Side-chain swaps in a minibinder against a Pleosporales AA1-like protein

The target was an AA1-like domain-containing protein from Pleosporales.

Target sequence: MQFKNTAFVALLAAIPNIVNAAPTDATAHSLESRQQTKETVYLTNCGSTSEFSYYKSGHNSENRSPPDDRCKFTTGNNLPINWEFSFHKCTFGSGVSFETQLGGGVQPNEFIGTGIQRVPNKTPKTFDCFMDNGRILYRDGSVECKAIHWCNPR

Starting binder: VSPFLEGLSPEEQLRLLIEMRERFGGNRERWARLPPEQFAAAEEFLDRFRVPENAEELLAEYEEPRRQ

This is the structural model for those sequences.
């Protein structure tokens, strides 16, 4: 291993960063901390539709596991939501609602705005929202659902 | 006050508005280069988060118990 590996692989095959398609690399960056301790709401595009995808505290959102709950947006134009610079609200089947007010961002994990979770008869809970990188969050059948933004409690 | 802020305490509203101003203040120039319809939406967004000129002073009042 050491013999050829270090000599040749370092030049050619050692470009493994390319090969690495590594979920490992993706899981090593800041996304890792989001699922360990805090619930997360993703602003998700599933082809021509959009949703809030809810992951409970401790639920790993980096292994293509589907969300614990989804709140689907009904749009009149069969296009995914343009999330930035606009207000969006969806009420989950439980009666809990989530609302977002976002500005614009470019870099992954850049702060982009605010989310608010509303539970009937309880004080609203505020979330900070950030850019995601468009990674595949999970698959709904053949449709890839991509994380556009992510929000967790302040 | 935007309907989005309803239900938050006055202190929480001020903290949120101040944070939005601080975090988005550096983005104004970037947003001015957006296509016209998207820039108009960005302007409406900023208007919803307009921060009082004395916001830090008002917030300090809430950090002390019971003002007003």
């Amino acid at each position: 291993m050491q013999f050829k590996n270090t000599a040749f692989v370092a030049l050619l095959a050692a470009i493994p960063n390319i090969v690495n398609a590594a979920p490992t690399d993706a899981t090593a960056h800041s996304l890792e901390s989001r699922q360990q301790t805090k619930e997360t709401v993703y602003l998700t595009n599933c082809g021509s539709t959009s949703e809030f995808s809810y992951y409970k505290s401790g639920h790993n959102s980096e292994n293509r596991s589907p969300p614990d709950d989804r709140c689907k947006f009904t749009t009149g134009n069969n296009l995914p939501i343009n999330w930035e610079f606009s207000f969006h609200k969806c009420t989950f089947g439980s009666g809990v609602s989530f609302e977002t007010q976002l500005g614009g961002g470019v870099q992954p994990n850049e702060f982009i705005g605010t989310g608010i979770q509303r539970v009937p008869n309880k004080t609203p809970k505020t979330f900070d929202c950030f850019m995601d990188n468009g990674r595949i969050l999970y698959r709904d059948g053949s449709v890839e659902c991509k994380a556009i933004h992510w929000c967790n409690p302040r | 006050v935007s309907p989005f802020l309803e239900g938050l305490s006055p202190e929480e509203q001020l903290r949120l508005l101040i944070e939005m101003r601080e975090r988005f203040g550096g983005n104004r120039e970037r947003w001015a280069r957006l296509p016209p319809e998207q820039f108009a939406a960005a302007e409406e967004f900023l208007d919803r988060f307009r921060v009082p000129e004395n916001a830090e002073e008002l917030l300090a009042e809430y950090e002390e118990p019971r003002r007003q």

All structures and binding outcomes below are computational predictions, and none came from an experiment.

Round 1. Leu8Gln + Leu34Lys replaced two loop leucines of the binder. Leu8 had rested against target Pro124 and Thr126, and Leu34 against target Phe85. Predicted affinity fell sharply from that of the starting design, which remained the running best. The complex could not be modelled reliably. Both swaps put polar groups at largely nonpolar contacts, so either could have been responsible.

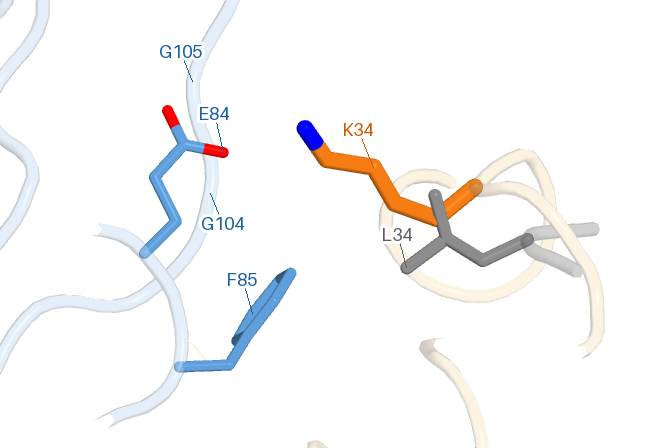
Leu34Lys overlaid on the earlier pose near target Glu84, Phe85 and Gly104, with the old side chain gray, the new one orange and target residues blue. Throughout, dashed lines are the polar contacts of just the one model drawn; the text counts only contacts that most of the models share.

Round 2. Met20Ala + Phe49Leu shortened a helix 1 residue that grazed target Thr114 and removed a helix 3 ring that lay against target Gln101. The pair severely compromised predicted affinity and was dropped. No dependable binding arrangement emerged. Smaller side chains may have left the interface or the binder's own core underfilled.

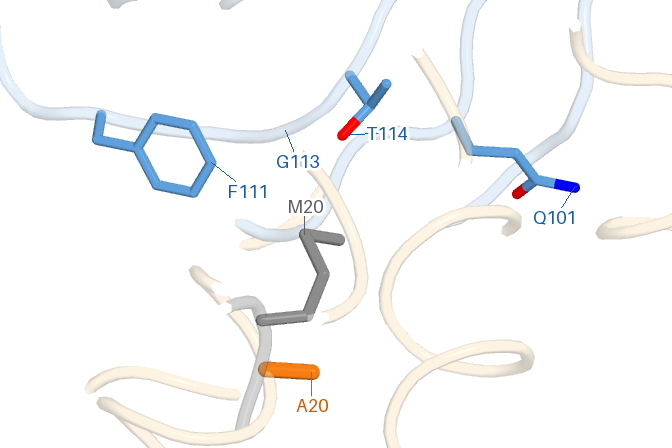
Met20Ala overlaid on the earlier pose near target Gln101, Phe111, Gly113 and Thr114.

Round 3. In Glu6Phe + Ile18Ala, loop residue Glu6 had hydrogen-bonded through its backbone to target Arg118, while Ile18 in helix 1 had no steady target contact. The swaps greatly reduced predicted binding and were discarded. The binder's placement was uncertain, and the contacts offered no explanation, since a backbone bond can survive a change of side chain.

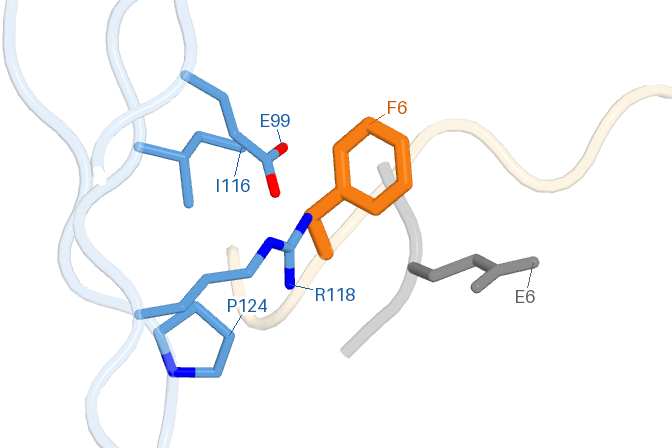
Glu6Phe overlaid on the earlier pose near target Glu99, Ile116 and Arg118.

Round 4. Leu16Ile + Met20Tyr altered two helix 1 residues at target Thr114, which Leu16 had packed against and Met20 only brushed. Predicted affinity rose sharply, and the variant became the running best. Ile16 kept its contact. Tyr20 covered target Phe111, Gly113 and Thr114 and hydrogen-bonded to the backbone of Gln101 and Thr114. Glycine leaves room for a flat ring, and a hydroxyl can engage exposed backbone, so tyrosine was the likelier contributor, although it was not tested alone. Elsewhere, binder Ser2, Pro3 and Glu19 gained contacts with target Gln101, Phe87 and Phe111, respectively, while binder Arg48 lost its bond to Gln101.

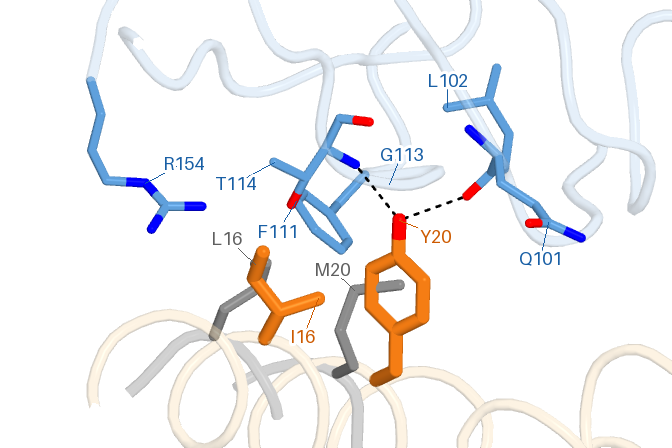
Met20Tyr and Leu16Ile with target Gln101, Phe111, Gly113 and Thr114.

Round 5. Glu6Tyr + Ala41Tyr introduced rings at the loop position bonded to target Arg118 and at a helix 3 alanine touching target Phe85. The pair heavily weakened predicted affinity and was rejected. No convincing complex was obtained. Tyrosine may have been too bulky for the space beside Phe85, but the effect of position 6 could not be separated.

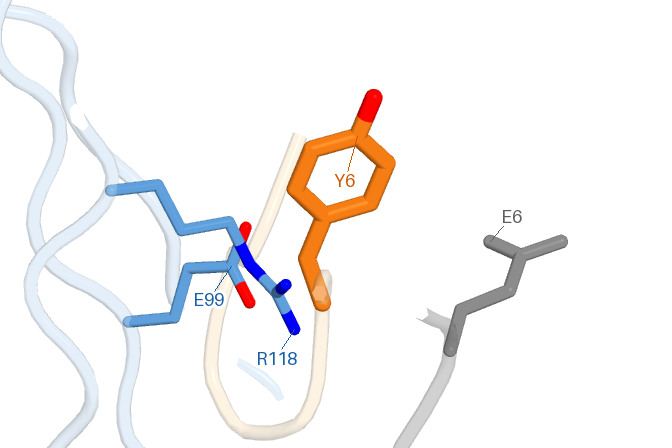
Glu6Tyr overlaid on the earlier pose near target Glu99 and Arg118.

Round 6. Phe4Trp + Trp31Leu changed two aromatic residues. Loop residue Phe4 had contacted target Phe87, Glu99, Thr100, Gln101, Thr114 and Ile116, with a backbone bond to Arg118. Trp31 in helix 2 had covered target Phe85, Gly103 and Gly104. The swaps cut predicted binding substantially and were not kept. Trp4 lost Glu99 and Thr100, and Leu31 reached only Phe85. The former was perhaps too large to seat fully, and the latter too small to span the glycines.

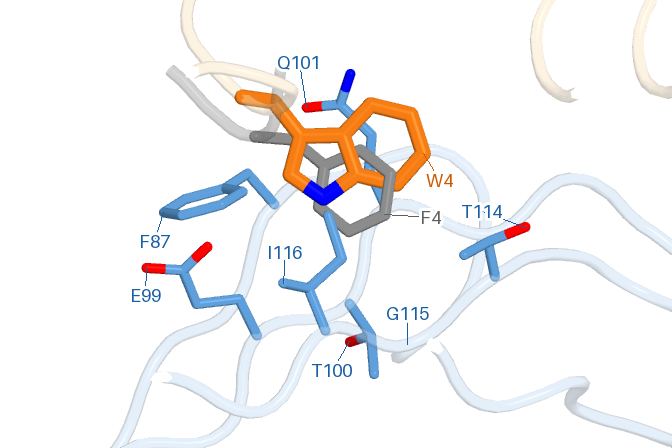
Phe4Trp with target Phe87, Glu99, Thr100, Gln101 and Ile116.

Round 7. Phe24Trp + Arg30Asn replaced a helix 1 ring lying on target Gly103, Phe111 and Ile112, and a helix 2 arginine salt-bridged to target Glu110. Predicted affinity was far lower, leaving the running best unchanged. Trp24 added contact with target Phe85 and a bond to the Gly104 backbone, but Asn30 had no steady partner. Binder Ser2, Pro3 and Glu19 lost their round 4 gains, suggesting that the larger ring or the missing charge had shifted the binder.

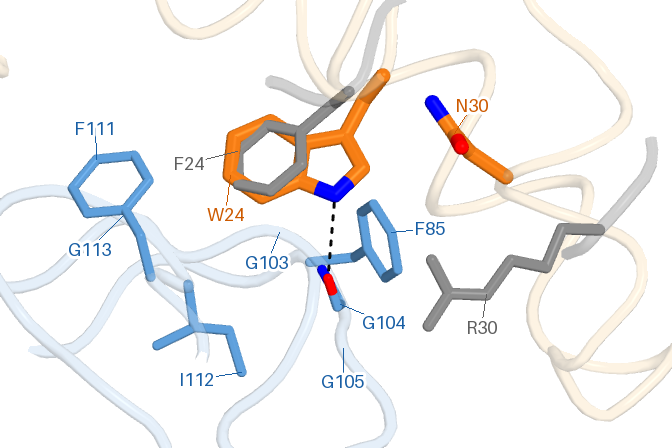
Phe24Trp and Arg30Asn with target Phe85, Gly103, Gly104 and Phe111.

Round 8. Phe4Ile + Gln38Asn changed the ring in the target's Phe87 and Ile116 patch and a helix 3 residue that skimmed target Asn82 and Phe85. The pair left predicted affinity about the same and was not adopted. Ile4 retained target Phe87, Glu99, Thr100 and the Arg118 bond, but lost Gln101, Thr114 and Ile116. Asn38 stayed peripheral, and the binder's Arg30 salt bridge disappeared. New bonds from binder Pro3 to target Arg118 and binder Glu12 to target Thr126 may have compensated. A ring at position 4 appeared dispensable.

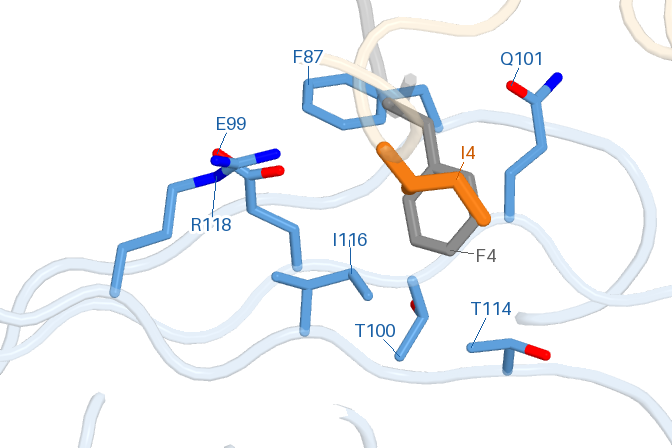
Phe4Ile with target Phe87, Glu99, Thr100 and Arg118.

Round 9. Tyr20Ala + Phe24Met removed the neighboring binder rings that covered target Gly103 and Phe111 through Thr114. The swaps greatly diminished predicted binding and were discarded. Ala20 made no hydrogen bonds and only grazed target Phe111, while Met24 kept Phe111 and Ile112 but lost Gly103. A new salt bridge between binder Arg23 and target Asp128 apparently could not replace the broad aromatic coverage.

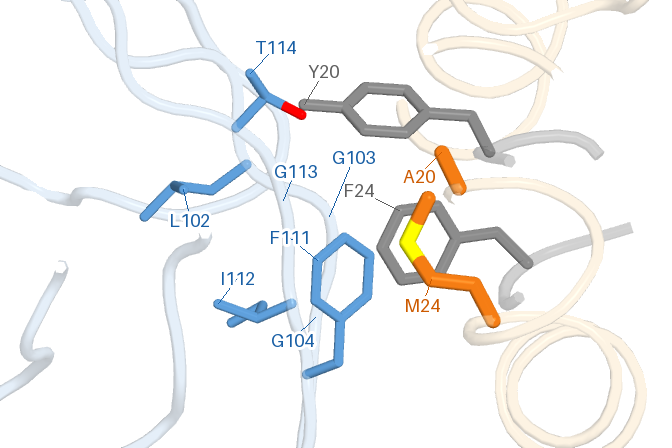
Phe24Met and Tyr20Ala with target Gly103, Phe111, Ile112 and Gly113.

Round 10. Arg30Leu + Phe49Ser replaced the binder's partner for target Glu110 and its ring against target Gln101. Predicted affinity dropped steeply, and the running best stood. Leu30 settled against target Gly104, Ser49 scarcely reached Gln101, and binder Tyr20 lost target Phe111. Since round 8 had tolerated loss of the salt bridge, removal of Phe49 was the more plausible cause.

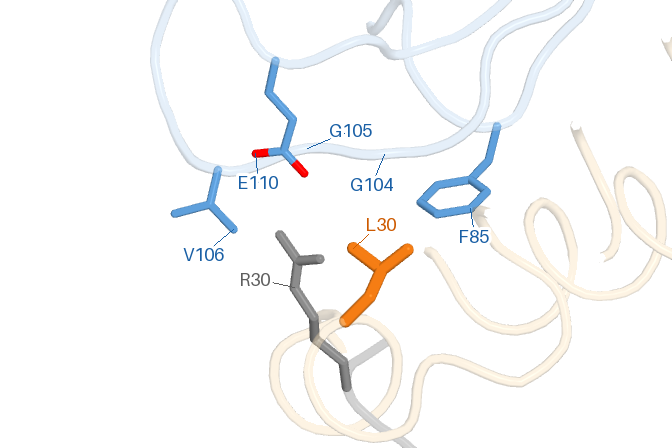
Arg30Leu with target Gly104, Gly105 and Glu110.

Round 11. Phe4Leu + Ile18Leu placed leucine in the target's Phe87 and Ile116 patch and at a helix 1 position without steady target contact. The pair improved predicted affinity and became the running best. Leu4 kept all the phenylalanine's contacts except target Gln101, including Thr114 and Ile116, which isoleucine had missed. Leu18 remained off the interface, and binder Glu12 gained a bond to target Thr126. Leucine may have fitted the patch better, though its helix-forming tendency could also have helped at position 18.

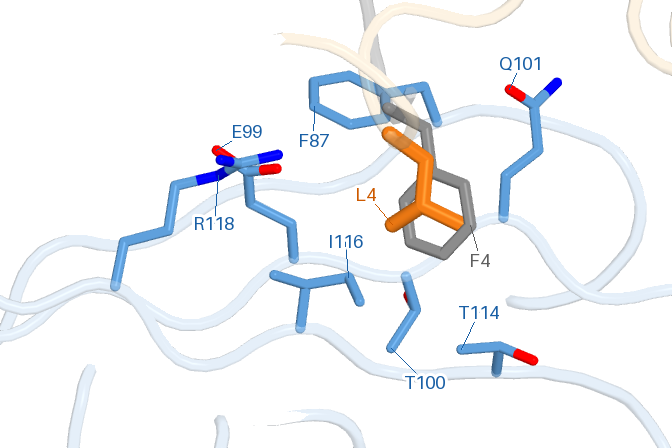
Phe4Leu with target Phe87, Thr100, Thr114 and Ile116.

Round 12. Arg15Ile + Glu19Phe removed two charges from helix 1. Arg15 had no steady target contact. Glu19 had touched target Phe111 and formed a salt bridge with Arg154, despite lying near the like-charged Asp128. The swaps sharply reduced predicted binding and were rejected. The complex could not be placed with confidence. The salt bridge may have mattered more than the repulsion, or the binder's helix may have been disturbed.

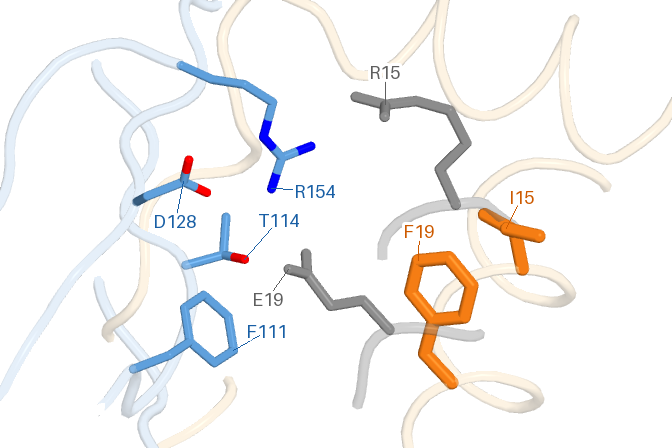
Glu19Phe and Arg15Ile overlaid on the earlier pose near target Phe111, Asp128 and Arg154.

Round 13. Glu6Lys + Tyr20Phe reversed the binder's charge beside target Arg118 and removed the hydroxyl from the ring bonded to the target backbone at Gln101 and Thr114. Predicted affinity declined, so neither swap was kept. Lys6 preserved the backbone bond, and Phe20 still covered target Phe111, Gly113 and Thr114 but made no hydrogen bonds. Binder Ser2 also lost its bond to Gln101. The missing hydroxyl probably contributed, although lysine near an arginine may have added a penalty.

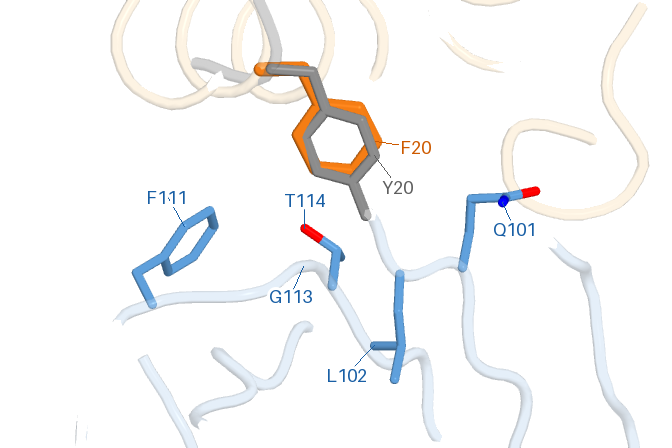
Tyr20Phe with target Gln101, Phe111, Gly113 and Thr114.

Round 14. Glu6Phe + Tyr20Ile changed the same binder positions, the partner of target Arg118 and the ring over target Gly113. The pair markedly compromised predicted affinity and was dropped. Phe6 retained the backbone bond, but Ile20 had no steady target contact, and binder Leu4 lost target Phe87. The larger decline than in round 13 was consistent with losing the ring as well as the hydroxyl.

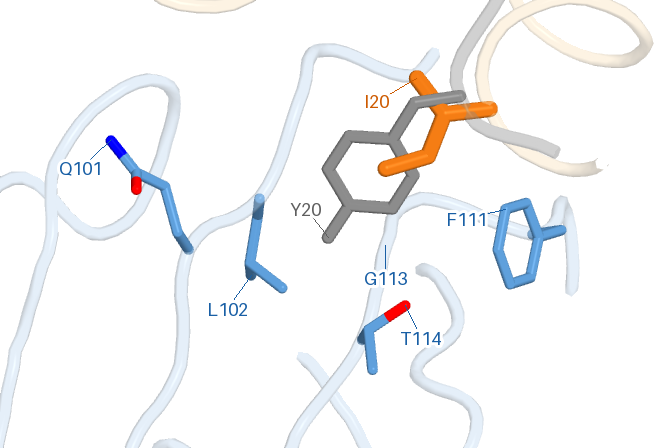
Tyr20Ile with target Gln101, Phe111, Gly113 and Thr114.

Round 15. Tyr20Met + Ala42Leu restored the original residue in place of the ring over target Phe111, Gly113 and Thr114, and enlarged a helix 3 alanine touching target Phe85. The swaps lowered predicted binding steeply and were discarded. Met20 reached only Gly113. Leu42 still touched Phe85, but binder Trp31 lost target Phe85 and Gly103. Leucine may have crowded out the tryptophan, compounding the loss of tyrosine.

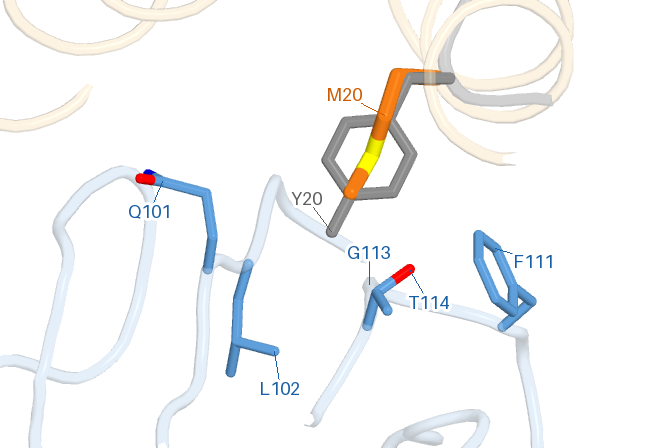
Tyr20Met with target Gln101, Phe111, Gly113 and Thr114.

Round 16. Pro3Asp + Leu4Phe changed adjacent loop residues that both leaned on target Phe87. Predicted affinity went down, and the running best was retained. Phe4 recovered target Gln101, but Asp3 left Phe87 and only brushed target Arg118, while binder Ser2 lost its Gln101 bond. The decline could have reflected loss of proline's rigidity and packing, reversal of the leucine swap, or both.

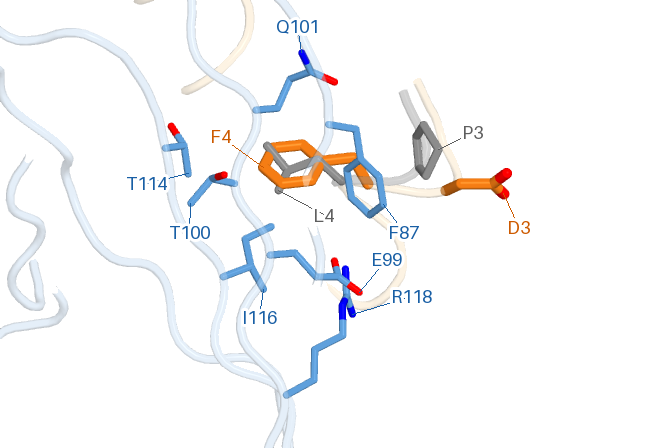
Leu4Phe and Pro3Asp with target Phe87, Gln101 and Arg118.

Round 17. Phe45His + Phe49Gln made two helix 3 positions polar. Phe45 had lain across target Phe85, Gln101, Leu102 and Gly103, and Phe49 against Gln101. The pair severely impaired predicted affinity and was rejected. No reliable complex was modelled. The polar replacements probably weakened nonpolar packing against the target or within the binder.

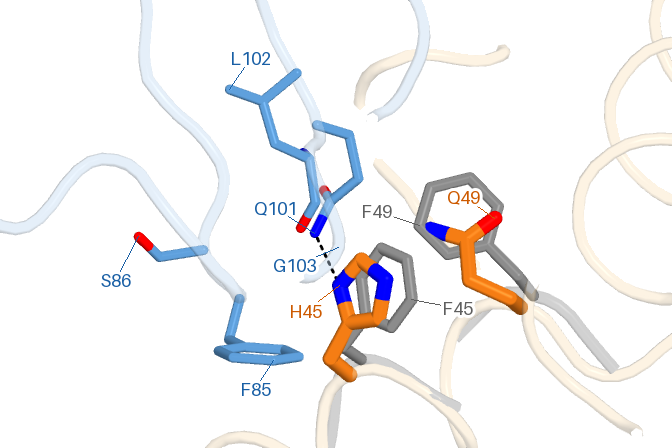
Phe45His and Phe49Gln overlaid on the earlier pose near target Phe85, Gln101 and Gly103.

The best design overall came from round 11 and carried Phe4Leu + Leu16Ile + Ile18Leu + Met20Tyr. Its interface was modelled with confidence, and its predicted binding was far better than that of the starting design.

Final binder: VSPLLEGLSPEEQLRILLEYRERFGGNRERWARLPPEQFAAAEEFLDRFRVPENAEELLAEYEEPRRQ

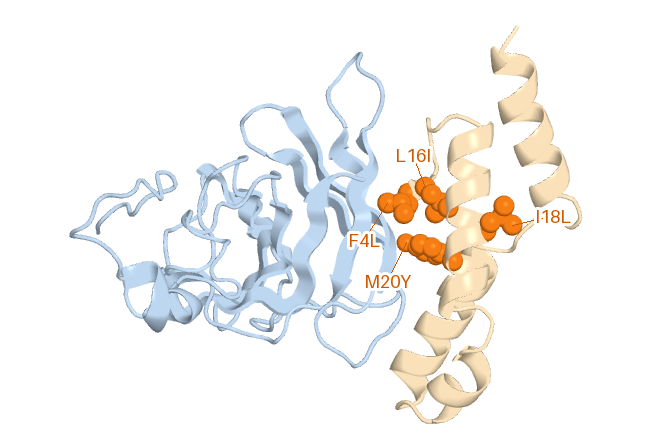
The final complex, with the target pale blue, the binder pale orange and side chains that differ from the start as orange spheres.

The predictions favored broad nonpolar coverage of this target, supported by hydrogen bonds, although paired swaps left each single-residue preference an inference. The clearest preference was for tyrosine at binder position 20, with its ring over target Phe111, Gly113 and Thr114 and its hydroxyl available to the backbone. In the binder's N-terminal loop, they favored Pro3 and a medium-sized hydrophobic residue, preferably Leu4, against target Phe87, with the backbone of positions 4 and 6 bonded to target Arg118.

The predictions also favored keeping binder Phe24, Trp31, Phe45 and Phe49 over the target surface around Phe85 and Gln101 through Gly104, leucine at positions 8 and 34, and alanine at 41 and 42. Binder Glu12 and Glu19 complemented target Arg154. The changes to avoid, on this computed evidence, were shrinking the rings at 20, 24, 31 and 49, making nonpolar contacts polar, adding bulk at 4, 24, 41 or 42, and replacing Glu6 or Glu19 with aromatic residues.